The target was a polymerase nucleotidyl transferase domain-containing protein from bacteria.

Target sequence: MQKKLSSSVKIFYPQYSKEEVLEKIREALPQLSENLPLVLVVLFGSYAKGNFTAFSDIDLLVVYEDPIREDAFKIVKKSIRLRGLEPHVYSLSEFKEMENTISKMIENGVIILDKTK

Starting antibody Fv, with heavy (HC) and light (LC) chains each numbered sequentially: VH: QVQLVQSGAEVKKPGSSVKVSCKASGYTFTDYDISWVRQAPGQGLEYLGIIRIENGYTNYNEKFKGRVTITADKSTSTAYMELSSLRSEDTAVYYCAREKLSDVEVEDPSNVWGQGTMVTVSS VL: DVVMTQSPLSLPVTLGQPASISCRSSQSNKFLQLFYSRYWFQQRPGQSPRRLIYEASNRDSGVPDRFSGSGSGTDFTLKISRVEAEDVGVYYCMQTHLFDGTFGQGTKLEIK

Modelled complex:
Amino acid sequence: MQKKLSSSVKIFYPQYSKEEVLEKIREALPQLSENLPLVLVVLFGSYAKGNFTAFSDIDLLVVYEDPIREDAFKIVKKSIRLRGLEPHVYSLSEFKEMENTISKMIENGVIILDKTK
Amino acid sequence: QVQLVQSGAEVKKPGSSVKVSCKASGYTFTDYDISWVRQAPGQGLEYLGIIRIENGYTNYNEKFKGRVTITADKSTSTAYMELSSLRSEDTAVYYCAREKLSDVEVEDPSNVWGQGTMVTVSS
Amino acid sequence: DVVMTQSPLSLPVTLGQPASISCRSSQSNKFLQLFYSRYWFQQRPGQSPRRLIYEASNRDSGVPDRFSGSGSGTDFTLKISRVEAEDVGVYYCMQTHLFDGTFGQGTKLEIK
């Protein structure tokens, strides 16, 4: 959202704090879990690091139990109503195949759900 | 009083299949997972796979993928492991075990093993 | 392709003395290690395996407090503070990751 300062400078602010993003995701997990068998949920990217701007995506890893579901991305988007949410949705088998690459992407992430433990 | 009782020893020819049963008692079967582990004579433990009883989800050790099938029958509280295309190297004791893999607390988190089922594959 | 390397493979111990068994995971990425669960099992001669330690450091019910698990990163350890005759057997470490499990090779503990 944009606020106009008295000096004609326009500053764009992120709609959500990191804490608000985490809270909203956690609130959505029970209903999401009913529609998609979740394994792992990790916030990553600029929101996890705390260096986000008004234009930053909210990067979220979502891993669910096999087999592959073609509707998985849509289910995540519908369940987690956050403007700017960028879900990265994988079945467990897909995640295992790309694990080394994905682990580098999420290295400084915040683990929200881990059902593998 | 938690118990896993497995089916008896089997002798099989190469190329055939074996199906080992694992009957659970003394607990709510659907609250836990069942894993399968084998041990060749004089060797260590080798993980085969797991079934989440609640929803039927299975995961298999890649080494055995395509040959192993794990199933469960909720009505009889029994899990099954079937290994196909048997080879002499599959001669082993096969164990089932009760697992807790969820972050959800259960009444009794203890790990319980069946007594083992000897499967001998010989020509 | 995680490999669990256990040492020593043979461990003769005098009764009443401490014993230590090490396990190393080949996966070195510290973030991925947050998703691993680590376990120790005991198999007495002629018996089914028995879990001693779950989630790296928690003792299972009925496991004597002389057994302890610890570790960080790629390395984790089972310690027995004072070995008793009933401790004879083979000890296995295990790591689970995304519903896959991998056992170490085993350590045979014997009384000298």

Every structure and outcome here came from computer prediction, with nothing measured in a lab.

The first step paired asparagine in place of HC Tyr57 with tyrosine in place of LC Phe35. Tyr57 had rested against the target's Glu65, and Phe35 against its Leu40, Ile106 and Ile111. Together, the mutations were expected to reduce affinity sharply. No reliable pose emerged, so although a lost ring or a hydroxyl in greasy surroundings could have been costly, neither could be singled out.

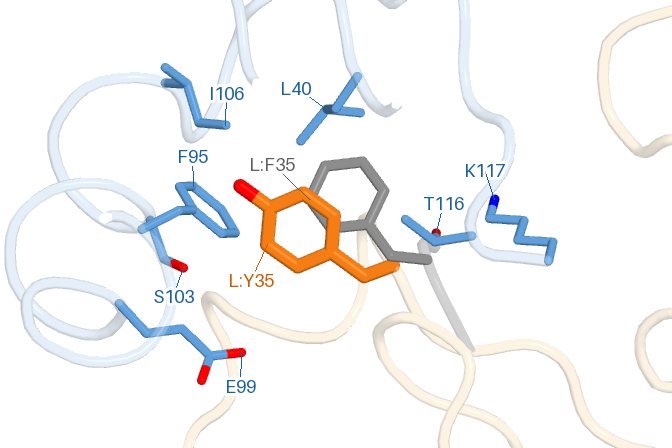
Tyrosine (orange) in place of LC Phe35 (gray), with target residues including Leu40, Phe95 and Ile106 in blue. The close-ups each come from a single predicted structure, whose polar contacts are dashed; only those that persist from model to model count as bonds in the text.

Next came histidine in place of LC Gln27, a CDR-L1 residue with no consistent target contact. Predicted affinity stayed about level, and the baseline stood. Histidine made no lasting contact either, which probably explained the indifference.

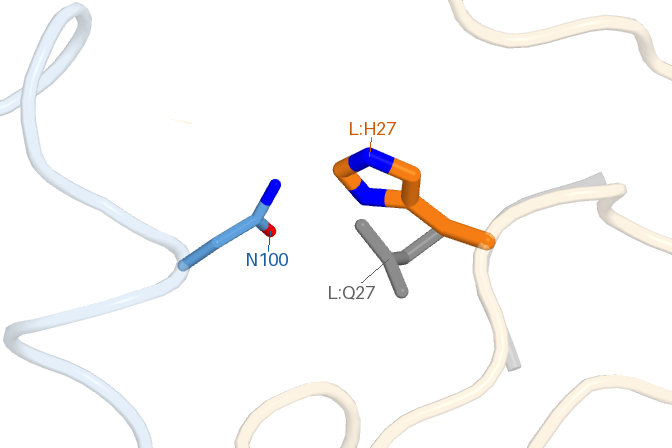
Histidine in place of LC Gln27, shown with target Asn100.

In CDR-H2, threonine went in place of HC Asn55, which hydrogen-bonded to target Glu65. This was expected to enhance affinity and became the baseline. Threonine kept the bond and also packed against Glu65, while HC Tyr57 reached target Leu92. The small, branched side chain plausibly gave a closer fit.

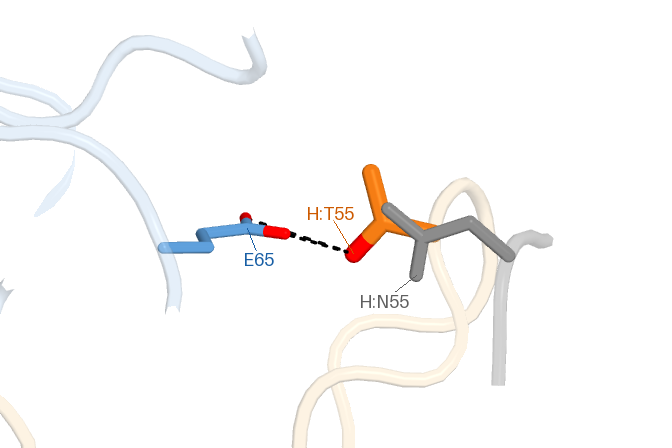
Threonine in place of HC Asn55, beside target Glu65.

Phenylalanine was then tried in place of HC Thr55, with its bond and packing to target Glu65. The expected effect was reduced affinity, so threonine stayed. The ring touched target Pro37 and Glu65 but could not donate a hydrogen bond, apparently a poor trade beside a carboxylate.

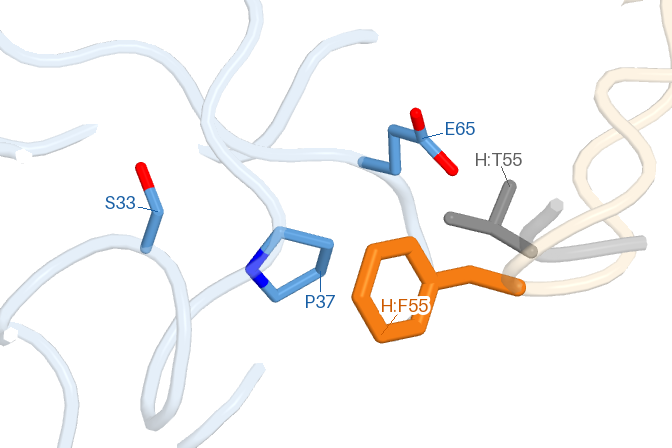
Phenylalanine in place of HC Thr55, with target Ser33, Pro37 and Glu65.

The following step put lysine in place of LC His97, a CDR-L3 residue that lay against target Glu99 and hydrogen-bonded to it. It was expected to reduce affinity greatly. Lysine formed a salt bridge with Glu99, so the local contacts did not explain the drop, though elsewhere LC Tyr36 lost its backbone bond to target Lys117.

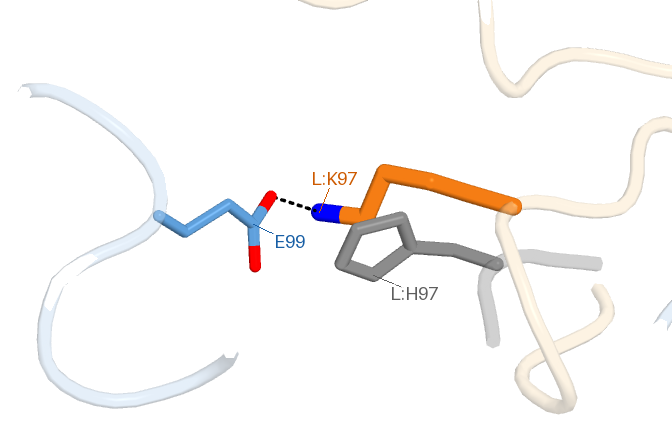
Lysine in place of LC His97, next to target Glu99.

Two mutations then arrived together: tryptophan in place of HC Asn59 and lysine in place of LC Leu34. Asn59 had hydrogen-bonded to target Lys96, while Leu34 touched the target's Ile106 and Ile111 and made a backbone bond to its Lys117. The pair was expected to enhance affinity, and both joined the baseline. Tryptophan lay against target Leu92 and Lys96. Lysine gave up Ile106 but added hydrogen bonds to the target backbone at Glu107 and Gly109. The broader packing, the new bonds or both may have helped.

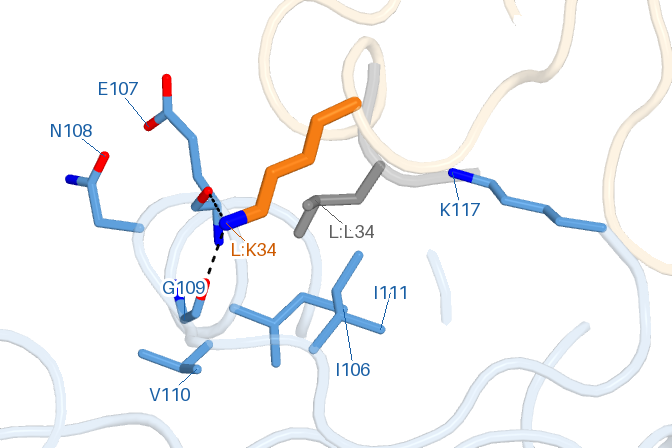
Lysine in place of LC Leu34, with target Ile106 through Ile111 and Lys117.

Glutamate in place of HC Trp59 then removed the ring that touched target Leu92 and Lys96. Expected to reduce affinity, it was not kept. Glutamate made a salt bridge with Lys96 but lost the packing, suggesting that covering this patch mattered more than pairing its charge.

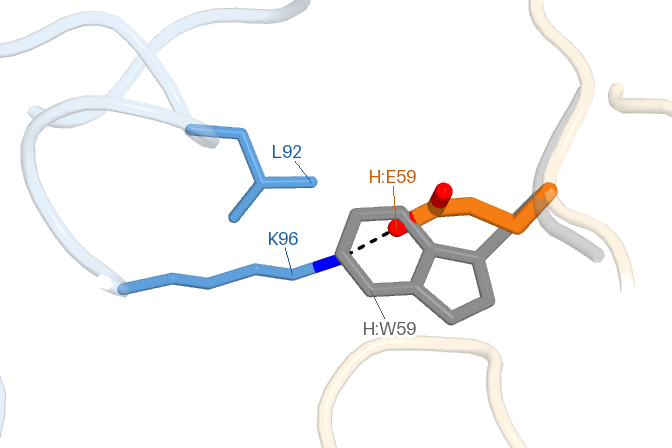
Glutamate in place of HC Trp59, with target Leu92 and Lys96.

Also in CDR-H2, tryptophan went in place of HC Arg52. The arginine had formed a salt bridge with target Glu65, and met target Lys115 through packing and a bond to its backbone. A large reduction in affinity was predicted. The complex could not be modelled with confidence, but a bulky neutral ring seemed unlikely to span those partners as arginine had.

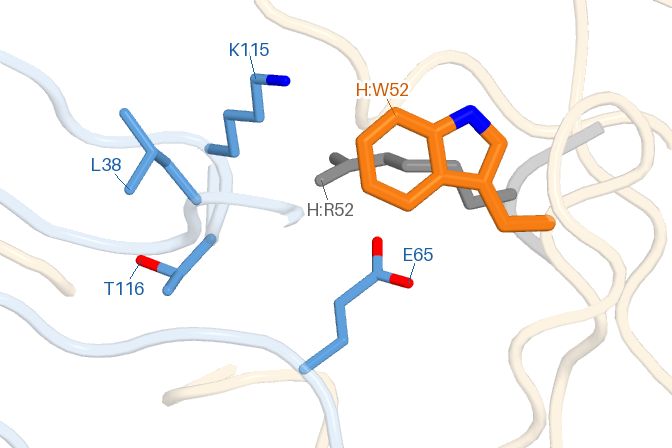
Tryptophan in place of HC Arg52, with target Leu38, Glu65, Lys115 and Thr116.

Another step combined glycine in place of HC Thr55, the partner of target Glu65, with arginine in place of LC Ser37, which only grazed target Lys117. The combination was expected to reduce affinity steeply and gave no trustworthy pose. Glycine removed a useful side chain, and arginine may have crowded or repelled the lysine, but their effects could not be separated.

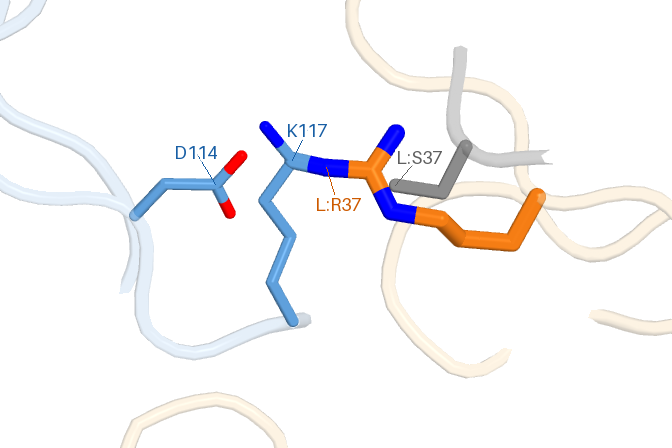
Arginine in place of LC Ser37, with target Asp114 and Lys117.

In CDR-H3, proline was put in place of HC Asp103, which leaned on target Leu113. With affinity expected to be enhanced, proline was carried forward. It merely brushed target Lys117, and neighbouring contacts were both gained and lost. Proline may have steadied the loop, though the contacts offered no clear explanation.

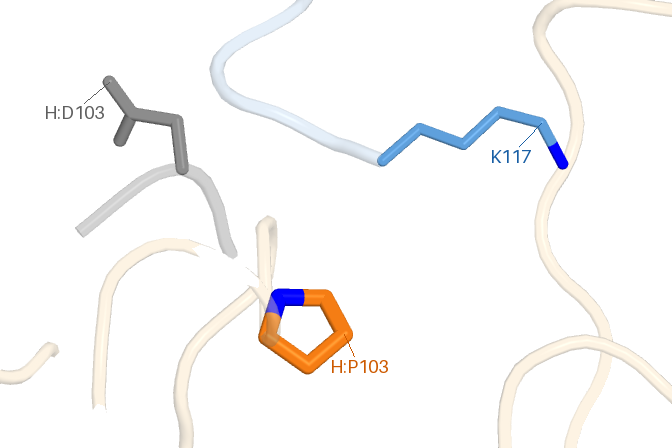
Proline in place of HC Asp103 near target Lys117, with the earlier binder overlaid on the new pose.

Phenylalanine in place of HC Tyr57 removed a hydroxyl bonded to target Asp66, from a ring that touched the target's Glu65, Asp66 and Leu92. Affinity was expected to be essentially unchanged, and the baseline kept tyrosine. Phenylalanine preserved the packing, which suggested that the hydroxyl was dispensable.

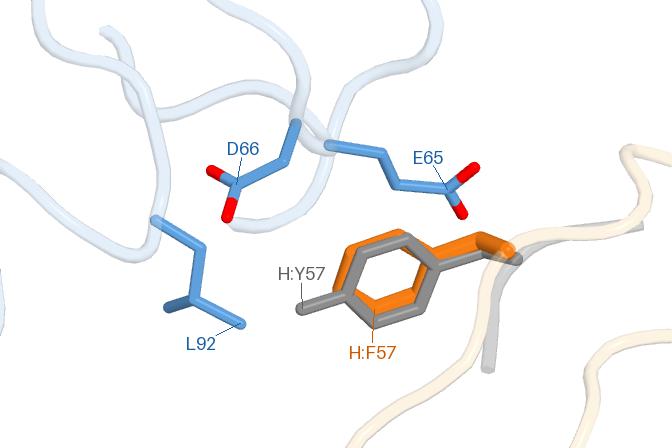
Phenylalanine in place of HC Tyr57, with target Glu65, Asp66 and Leu92.

Back in CDR-L1, tryptophan went in place of LC Phe35, nestled among target Leu40, Ile106 and Ile111. This mutation was expected to reduce affinity substantially. The larger ring left Ile111, reached target Phe95 and Glu99, and hydrogen-bonded to target Ser103, but CDR-H3 lost bonds to the target backbone at Asp114 and Lys117. Extra bulk here may have shifted the binder at the expense of contacts elsewhere.

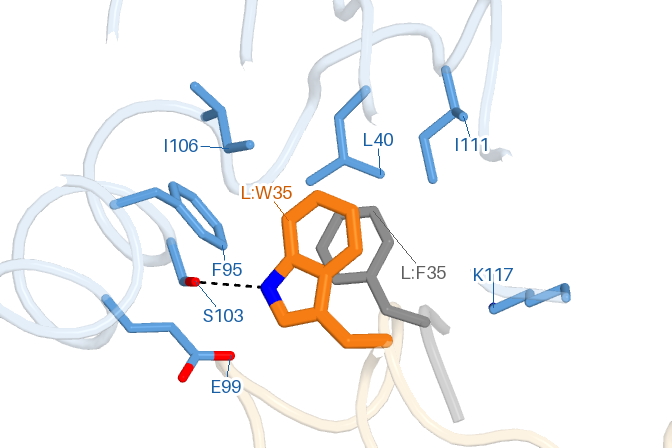
Tryptophan in place of LC Phe35, among target residues including Leu40, Phe95, Glu99, Ser103 and Ile106.

Threonine in place of HC Leu101 came next, together with arginine in place of HC Ser102. Leu101 had touched target Thr116 and bonded backbone to backbone with target Lys117. Ser102 had touched target Lys115 and bonded to the target backbone at Asp114 and Lys117. Predicted affinity fell far below the baseline. Threonine only skimmed Lys115 and Lys117, and arginine kept just the Lys115 packing, so the pair probably loosened the hold on the target's C-terminal tail.

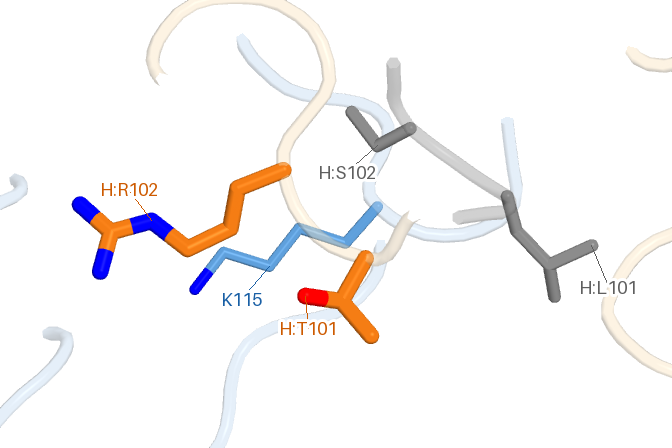
Threonine in place of HC Leu101 and arginine in place of HC Ser102 near target Lys115, with the earlier binder overlaid on the new pose.

Valine alone was then put in place of HC Leu101, the partner of target Thr116 and Lys117. It was expected to reduce affinity. Valine made no consistent target contact, perhaps because its shorter, beta-branched side chain could not reach as leucine had.

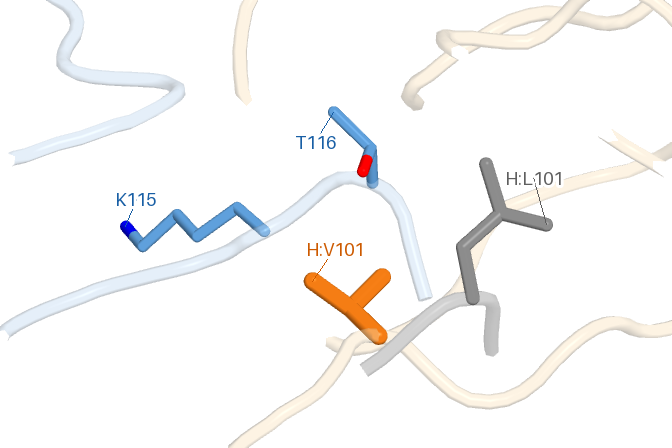
Valine in place of HC Leu101, with target Lys115 and Thr116.

Tryptophan in place of HC Leu101 brought a much larger side chain to the same spot by target Thr116 and Lys117. The prediction was a severe reduction in affinity. The ring settled on target Lys115 instead, and the residue's backbone bond disappeared. Taken with valine, this suggested that shape mattered here beyond simple greasiness.

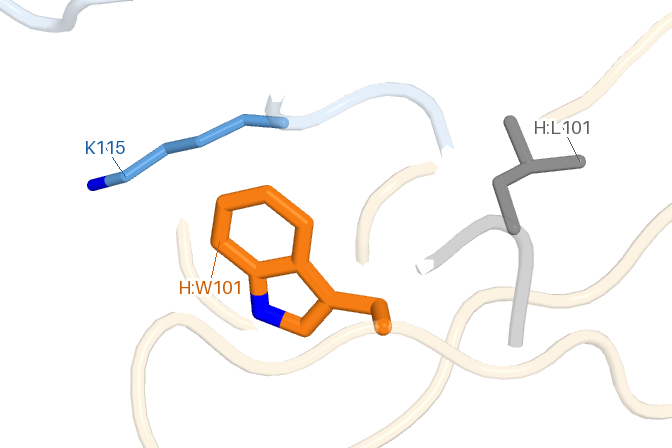
Tryptophan in place of HC Leu101 near target Lys115, with the earlier binder overlaid on the new pose.

In CDR-L1, isoleucine went in place of LC Tyr36, whose backbone hydrogen-bonded to target Lys117. The mutation was expected to enhance affinity and was kept. That bond remained, while LC Arg38 drew near the like-charged Lys117 and some nearby packing was lost, so the contacts did not account for the gain.

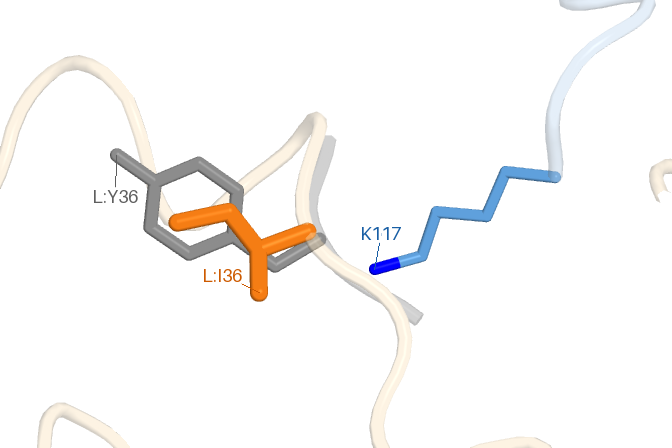
Isoleucine in place of LC Tyr36, beside target Lys117.

That design was the best overall, with predicted affinity far above that of the start. It carried HC Thr55, Trp59 and Pro103, along with LC Lys34 and Ile36.

Final sequence: VH: QVQLVQSGAEVKKPGSSVKVSCKASGYTFTDYDISWVRQAPGQGLEYLGIIRIETGYTWYNEKFKGRVTITADKSTSTAYMELSSLRSEDTAVYYCAREKLSPVEVEDPSNVWGQGTMVTVSS VL: DVVMTQSPLSLPVTLGQPASISCRSSQSNKFLQKFISRYWFQQRPGQSPRRLIYEASNRDSGVPDRFSGSGSGTDFTLKISRVEAEDVGVYYCMQTHLFDGTFGQGTKLEIK

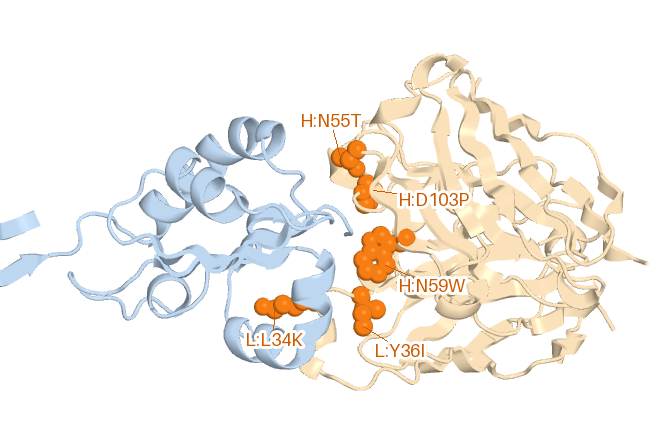
The whole final complex, with the target in pale blue, the binder in pale orange and side chains that differ from the start as orange spheres.

Against this target, the predictions favored well-fitted hydrophobic side chains bordered by specific polar contacts. LC Phe35 covered target Leu40 and Ile106, while LC Leu98 and Phe99, never varied, lay across the target's Val39, Leu92, Phe95 and Lys96. Target Glu65 was best served by arginine at HC 52, a small hydrogen-bonding threonine at HC 55 and an aromatic ring at HC 57. The target's tail was held by HC Leu101 and Ser102, largely through bonds to its backbone, and its Glu99 preferred histidine to lysine at LC 97.

The predictions also favored proline at HC 103 and isoleucine at LC 36, for unclear reasons. LC Lys34 and HC Trp59 were favored as a pair, although the tryptophan was not among the final model's main contacts. They disfavored larger rings at LC 35, either valine or tryptophan at HC 101, and giving up the polar partners of target Glu65. Nor did a new salt bridge at HC 59 or LC 97 make up for the ring it replaced.